Q: What chemical problem does this site on SSU72, the RNA polymerase II subunit A C-terminal domain phosphatase, pose?

A: A binder has to cover exposed strands bearing nonpolar side chains while also accommodating the acid-rich helices beside them. All structures and outcomes here are computed, and none has been tested by experiment.

Q: These are the sequences.

Target: MRFRYAMVCSSNQNRSMEAHFLLKRQGLDVASYGTGSHVKLPGPSAREPNVYDFGTPYKQMFDELRRKDPELYKRNGILQMLKRNLNVKLAPQRWQDNGGDGVFDVVMTFEEKVFDSVLEDLNNREQPLMRTILVMNLEVKDNHEEAAIGGRLALELCQEIEGNETWEDTIDDIVAGFEKQHRRKLVYSISFY

Starting binder: EIEGIKAILRELRKAIIEQSIEIFKYQNAPNPDPELIAALKKVLRWLRRQHAKFQAEYREARQ

Backbone model:
Amino acid sequence: MRFRYAMVCSSNQNRSMEAHFLLKRQGLDVASYGTGSHVKLPGPSAREPNVYDFGTPYKQMFDELRRKDPELYKRNGILQMLKRNLNVKLAPQRWQDNGGDGVFDVVMTFEEKVFDSVLEDLNNREQPLMRTILVMNLEVKDNHEEAAIGGRLALELCQEIEGNETWEDTIDDIVAGFEKQHRRKLVYSISFY
Amino acid sequence: EIEGIKAILRELRKAIIEQSIEIFKYQNAPNPDPELIAALKKVLRWLRRQHAKFQAEYREARQ
């Protein structure tokens, strides 16, 4: 049986897109989202982030930032990240705005705030799908190196889940084995939405 | 002990589903009571905290 996966972070730029890219390449049924109010990318300083609306094409962000300061955004890896992203999909999508994207079986989040936001959104939906969904959080710092590690771990976890007819009977053991093998905490819960 | 913790985790997941159904029921009622809905959501968050707690106990027992 094939499950459908969602990779979710705050801005749908780094952590969720690295995981999305890796899962898609391995033939898993995957989408990705962000839960933030806006898309934020690093700027010249911490007080000067680049802010975009969800739905702004990755190519537009790439072209704008390359025009603004090609040396900065090449050096900090943002142009390379956006180039990867635009080859995966058109634009960052907001989790809360895309409830009509169909049924997901598994959601991966990469920070606790996003995990809580996904669970809250699922309980607030007016038109429930009447389906059980597994929601898991793997804490991953929002930088390129950590996102690459988190993406590989998310792929490994999802491939193990994919190998089962159902996840309900095996998930407790899958999670415990993953945590022991990688020395990473993996919190999970379920929702009915 | 290990099977006992897994049984608790399964019962908590069942309770989470049942609580979610109650929340949907009261959100769609003709005259929704926001204080009741908020209280039901607090219980749901508590159930999820208990699930996380017993997940941690399962981790320890599985050592």

How do they meet?

A: The binder lays two helices across the site. Its residues run from 1 to 63, so any higher number belongs to the target. Each step is compared with the running best, initially the starting binder.

Q: What does F24Y do? Phe24, in the first helix, rests against the target's Pro128, Phe192 and Tyr193.

A: The calculation has no real preference, so the starting binder stays. Tyr24 makes no lasting contact, suggesting that the original packing contributes little.

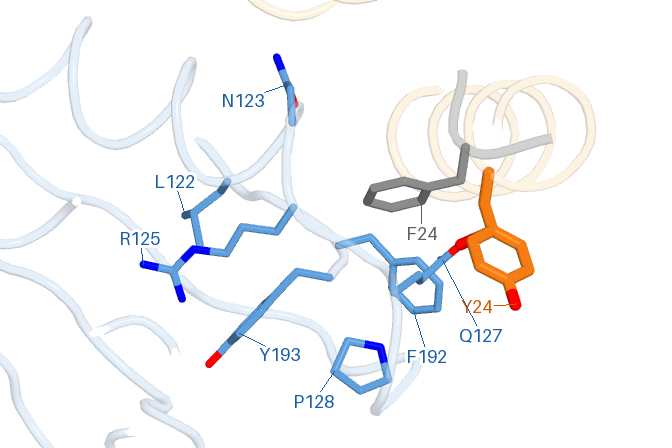
F24Y near Pro128, Phe192 and Tyr193, with the old side chain gray, the new one orange and target residues blue. The close-ups each come from a single predicted structure, whose polar contacts are dashed; the description keeps to bonds found in a majority of the models.

Q: And I17R+F24Y+N28Q, all in the first helix? Ile17 lies on Ile190 and Phe192, Phe24 sits as before, and Asn28 grazes Glu126.

A: This is a better predicted binder and becomes the running best. Arg17 still covers Phe192 but adds a hydrogen bond to Thr132 and a salt bridge to Glu168. Tyr24 lies along the loop from Glu126 to Pro128, while Gln28 only brushes Glu126. Arginine's new pairings plausibly help, though this step cannot separate the substitutions.

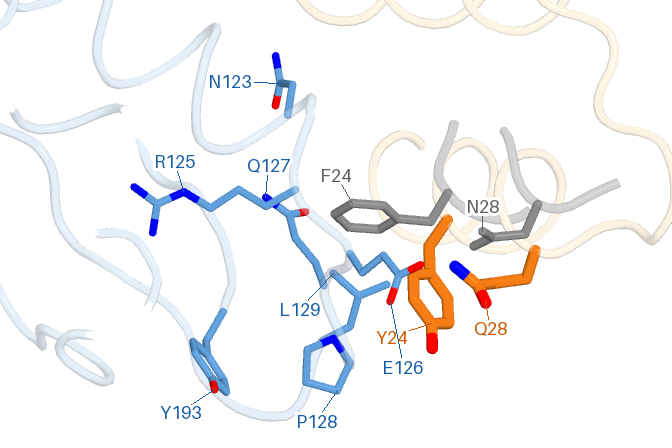
F24Y and N28Q beside Glu126, Gln127 and Pro128.

Q: Ile21, in the same helix, now has no persistent partner. What about I21L?

A: The prediction hardly moves, and Ile21 stays. Leu21 reaches Met130, but Arg13 loses a hydrogen bond to the Glu168 backbone, perhaps offsetting it.

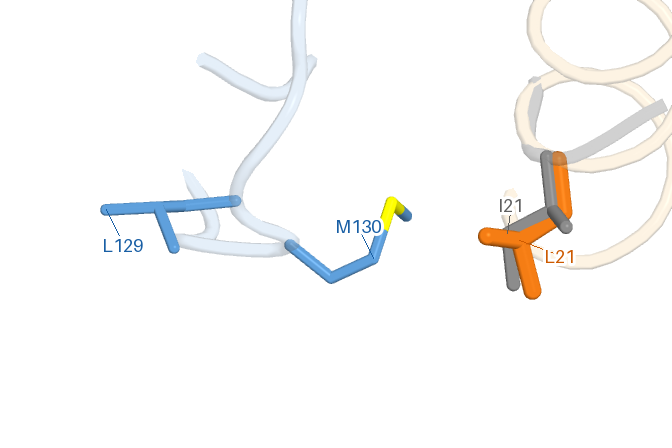
I21L next to Leu129 and Met130.

Q: Besides that bond, Arg13 pairs with Asp172, hydrogen-bonds to Tyr188 and leans on Ile190. How does R13M fare?

A: It is about level with the running best and is not kept. Met13 packs against Tyr188 and Ile190, while the binder's Arg10 takes over the salt bridge to Asp172, which may compensate.

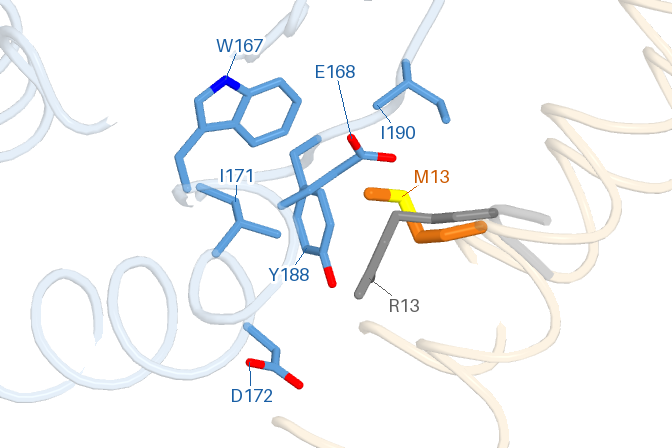
R13M among Glu168, Asp172, Tyr188 and Ile190.

Q: Next is K6Q+L9E+R17F. Lys6 pairs with Asp173, Leu9 touches Asp172, and Arg17 engages Thr132, Glu168 and Phe192.

A: The calculation strongly disfavors it, and no reliable placement emerges. Removing two positive charges and adding a negative one probably suits this acidic surface badly, but no single substitution can be blamed.

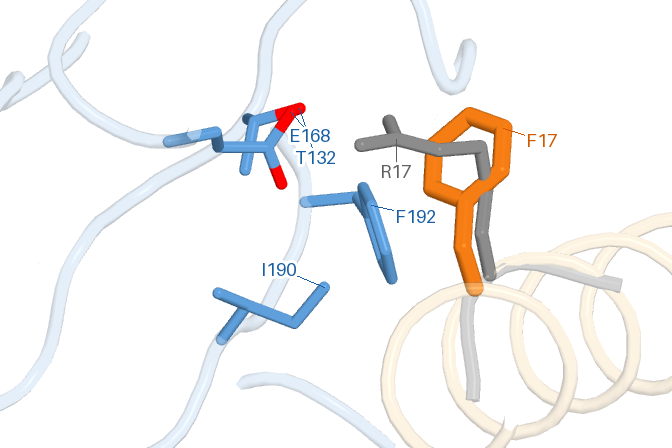
R17F overlaid on the earlier pose, near Thr132, Glu168 and Phe192.

Q: What of S20A+Y58D+R59L? Ser20 touches Phe192. In the second helix, Tyr58 covers Asp172 and Ala176 and hydrogen-bonds to Asp173, while Arg59 lies against Lys185 and pairs with Glu179.

A: The result is a far poorer predicted binder, with its position on the target uncertain. Asp58 would face other acids and Leu59 cannot form a salt bridge, so either could contribute.

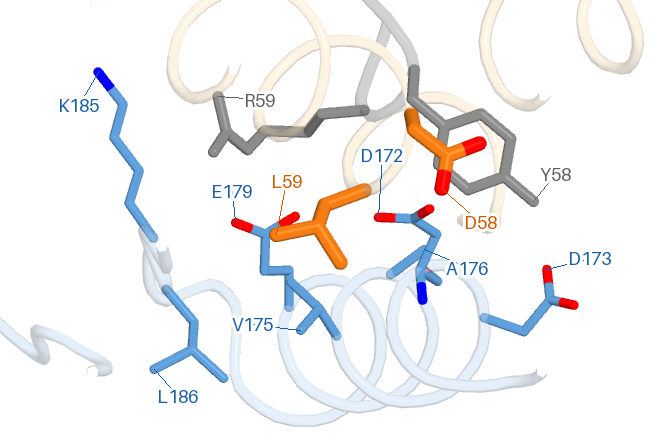
Y58D and R59L overlaid on the earlier pose, near Asp172, Asp173 and Glu179.

Q: And R59W alone, replacing the residue that meets Glu179 and Lys185?

A: It is heavily disfavored by the calculation. Trp59 finds no stable partner, and contacts from Leu9, Arg13 and Ile16 also disappear. The salt bridge may help seat the whole binder.

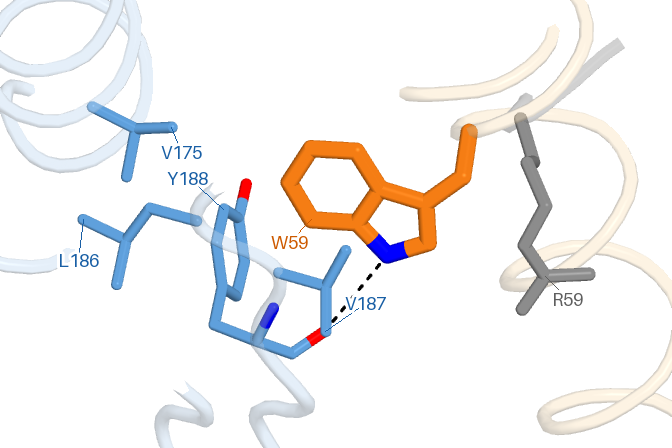
R59W near Leu186, Val187 and Tyr188, with the old binder overlaid on the new pose.

Q: Leu9, early in the first helix, nestles against Asp172. What happens with L9Y?

A: That makes a much poorer predicted binder. Tyr9 only skims Asp172 and Tyr188, the binder shifts, and Lys6 and Arg13 lose their salt bridges. The ring is probably too bulky here.

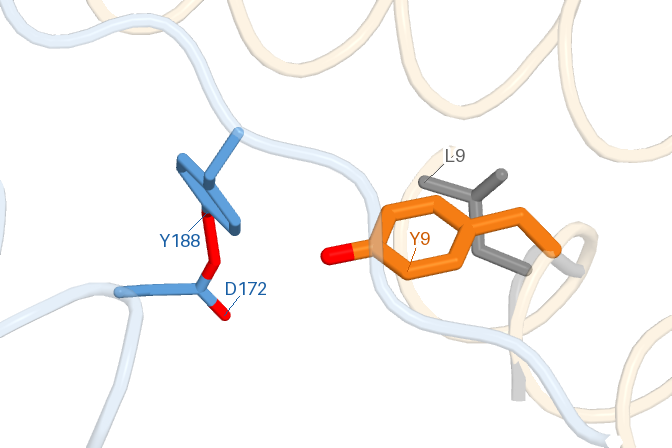
L9Y near Asp172 and Tyr188, with the old binder overlaid on the new pose.

Q: How about Y24M, where Tyr24 lines the loop from Glu126 to Pro128?

A: The calculation rates the two about equally, so Tyr24 remains. Met24 touches Gln127 and Met130 instead. This loop seems to accept several large side chains.

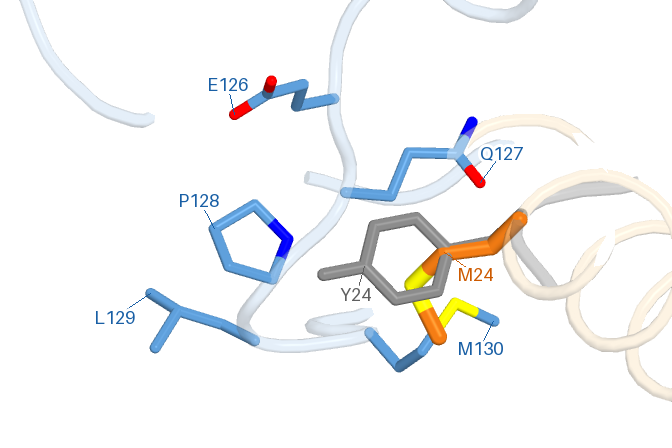
Y24M beside Gln127, Pro128 and Met130.

Q: What does R59A do to the position facing Glu179 and Lys185?

A: It too is a far poorer predicted binder. Ala59 reaches only Ala176, and Arg17 loses its pairing with Glu168. Since small and large neutral replacements both fare badly, arginine's charge and reach likely matter.

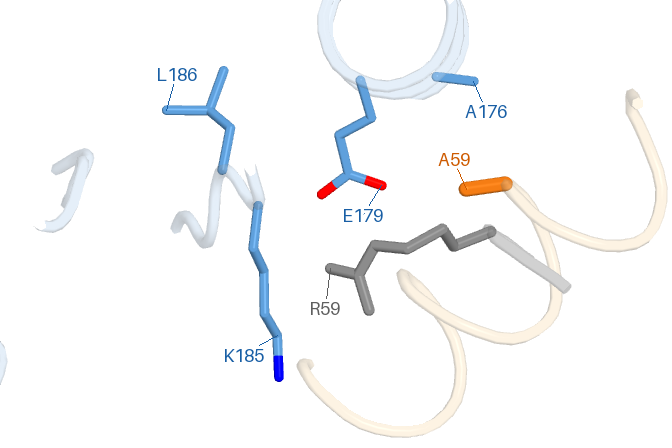
R59A near Ala176, Glu179 and Lys185.

Q: Lys41, in the second helix, hydrogen-bonds to Asn124. What follows from K41D?

A: The calculation disfavors it. Asp41 holds no contact, Gln27 and Arg48 lose their bonds to Asn123, and Arg45 parts from Glu120. A short acid seems ill suited to reaching this already acidic edge.

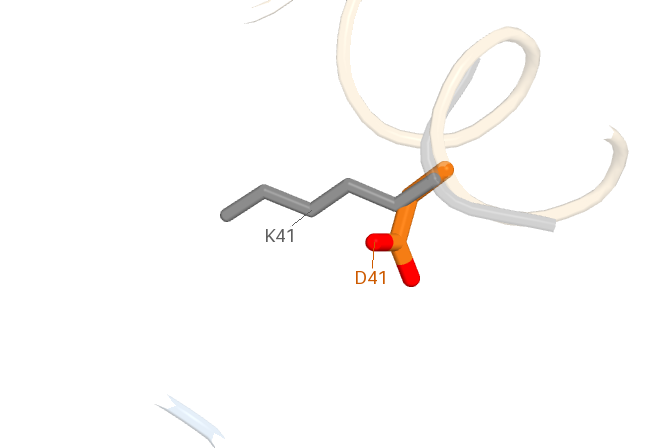
Close-up of K41D, with the old binder overlaid on the new pose.

Q: And Q55K? Gln55, further along that helix, hydrogen-bonds to the backbone of Leu186 and Tyr188 and rests on Val187 and Tyr188.

A: The variant is strongly disfavored by the calculation, with no dependable pose. Glutamine's amide can both donate and accept hydrogen bonds along a strand edge, whereas lysine only donates, which may explain the loss.

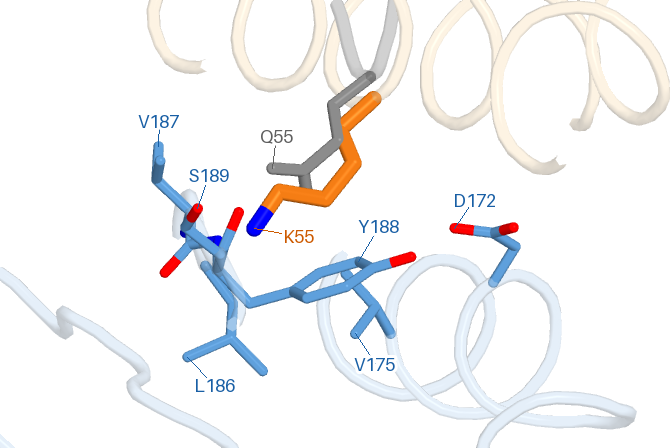
Q55K overlaid on the earlier pose, beside Leu186, Val187 and Tyr188.

Q: One turn back, Ala52 scarcely reaches Val187. What about A52L?

A: The calculation favors it, and it becomes the running best. Leu52 packs against Phe115 and Val187, probably covering nonpolar surface that alanine leaves open. Elsewhere, Gln28 gains a hydrogen bond to Glu126 and Arg59 one to the Leu186 backbone, though a few other contacts lapse.

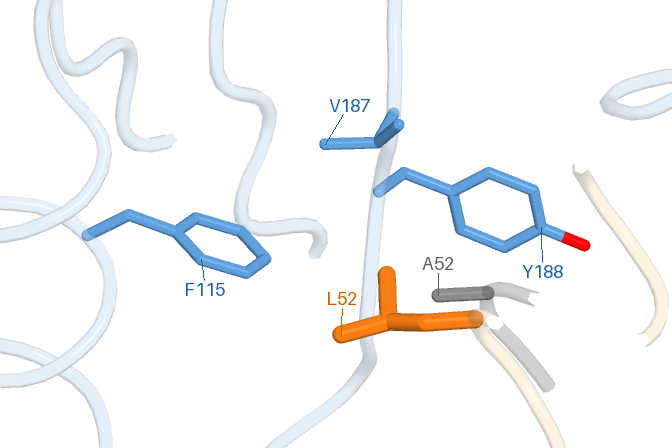
A52L beside Phe115 and Val187.

Q: R17I restores the starting residue where Arg17 meets Thr132, Glu168 and Phe192. How does it compare?

A: It is a poorer predicted binder, so Arg17 stays. Ile17 packs on Thr132, Ile190 and Phe192 but offers neither hydrogen bond nor salt bridge. This supports a real contribution from arginine in the earlier triple substitution.

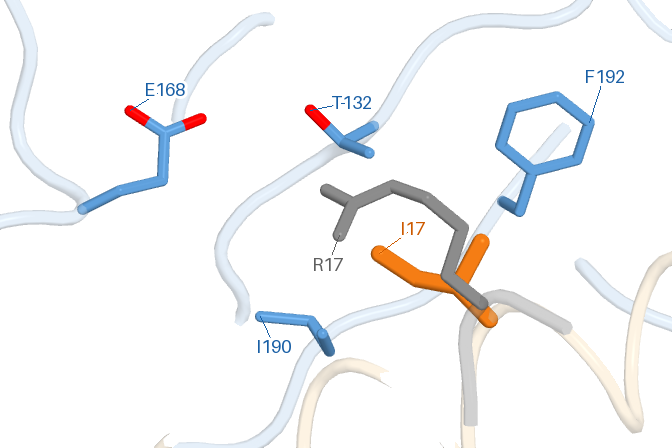
R17I among Thr132, Glu168, Ile190 and Phe192.

Q: Consider R48Q. Arg48, midway along the second helix, lies on Leu119 and hydrogen-bonds to Asn123, Ser189 and the Ile190 backbone.

A: This yields a better predicted binder, the new running best. Gln48 keeps the bonds to Asn123 and Ile190, and the binder's Leu44 settles against Asn123. A compact, neutral amide may suit these uncharged partners, but the contacts do not clearly explain the gain.

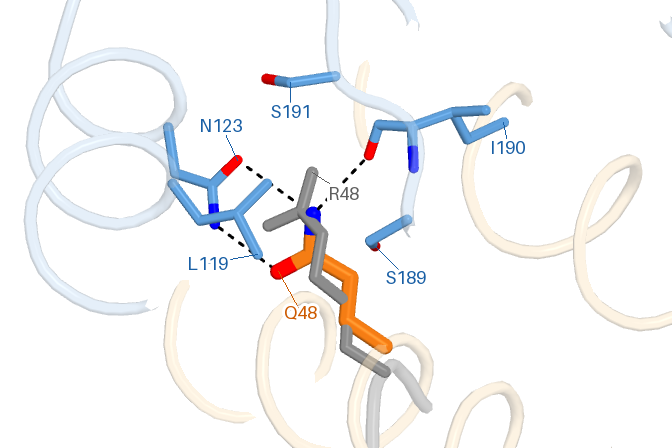
R48Q near Leu119, Asn123, Ser189 and Ile190.

Q: What about I21L+Q28R+Y58L? Ile21 now touches Met130, Gln28 bonds to Glu126, and Tyr58 covers Asp172 and Ala176.

A: The calculation is essentially indifferent, and the running best stands. Leu21 retains Met130, Arg28 forms a salt bridge with Glu126, and Leu58 touches only Asp172. These positions may be tolerant, or gains and losses may cancel.

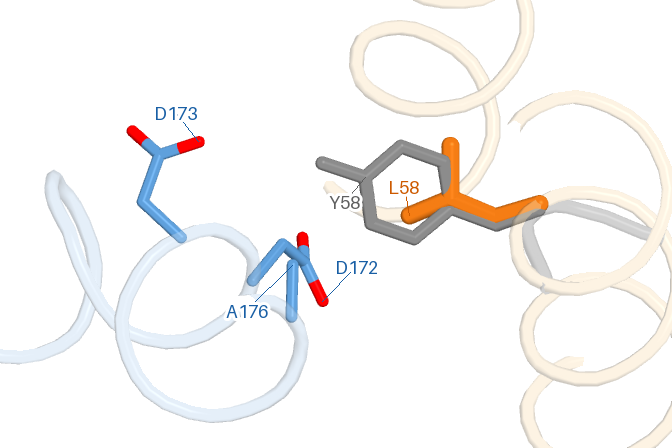
Y58L near Asp172, Asp173 and Ala176.

Q: And R13H, where Arg13 engages Glu168, Asp172, Tyr188 and Ile190?

A: It is disfavored by the calculation. His13 hydrogen-bonds to Glu168 and touches Ile190, but the links to Asp172 and Tyr188 go, as does Ile16's packing on Ile190 and Phe192. Since methionine is tolerated in an earlier design, length and flexibility may matter more than charge.

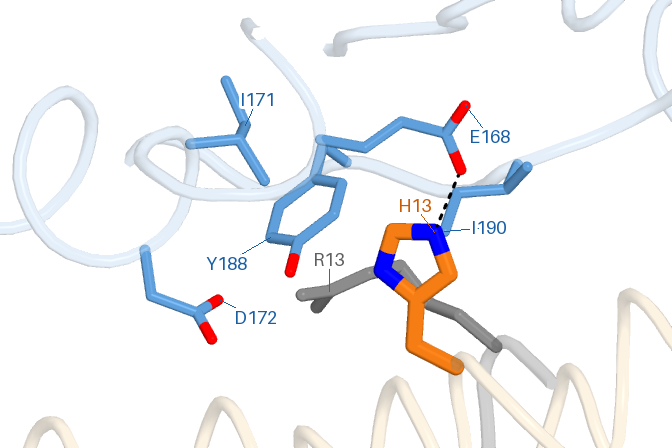
R13H among Glu168, Asp172, Tyr188 and Ile190.

Q: Which design is best overall?

A: The one carrying I17R+F24Y+N28Q+R48Q+A52L, a far better predicted binder than the start, with a confidently modelled interface.

Its sequence: EIEGIKAILRELRKAIREQSIEIYKYQQAPNPDPELIAALKKVLRWLQRQHLKFQAEYREARQ

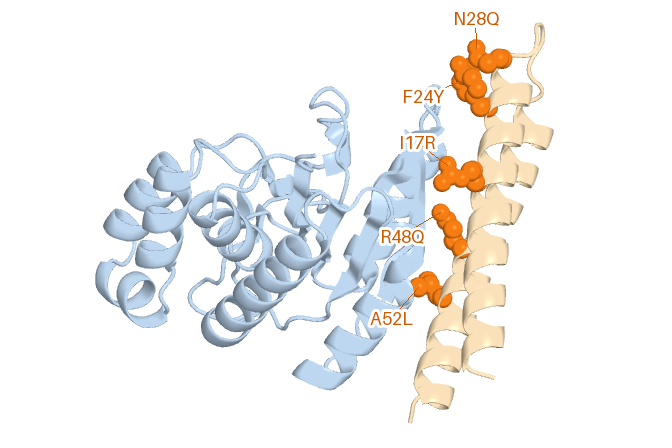
The final complex, with the target pale blue, the binder pale orange and the substituted side chains as orange spheres.

Q: So what does this target want from a binder?

A: Along the target's strands, the predictions favor glutamines at binder positions 48 and 55 to bond with exposed backbone, and leucine at 52 to cover Phe115 and Val187. Around that center they favor long, positive side chains: Arg17 for Glu168, Arg59 for Glu179 and Lys41 toward Asn124. Position 13 seems to need a long, flexible residue over Ile190, and position 9 a modest one such as leucine. Positions 21 and 24 allow some choice.

The predictions argue against a bulky ring at 9, histidine at 13, lysine at 55, giving up arginine at 17 or 59, and placing acids against this acidic surface.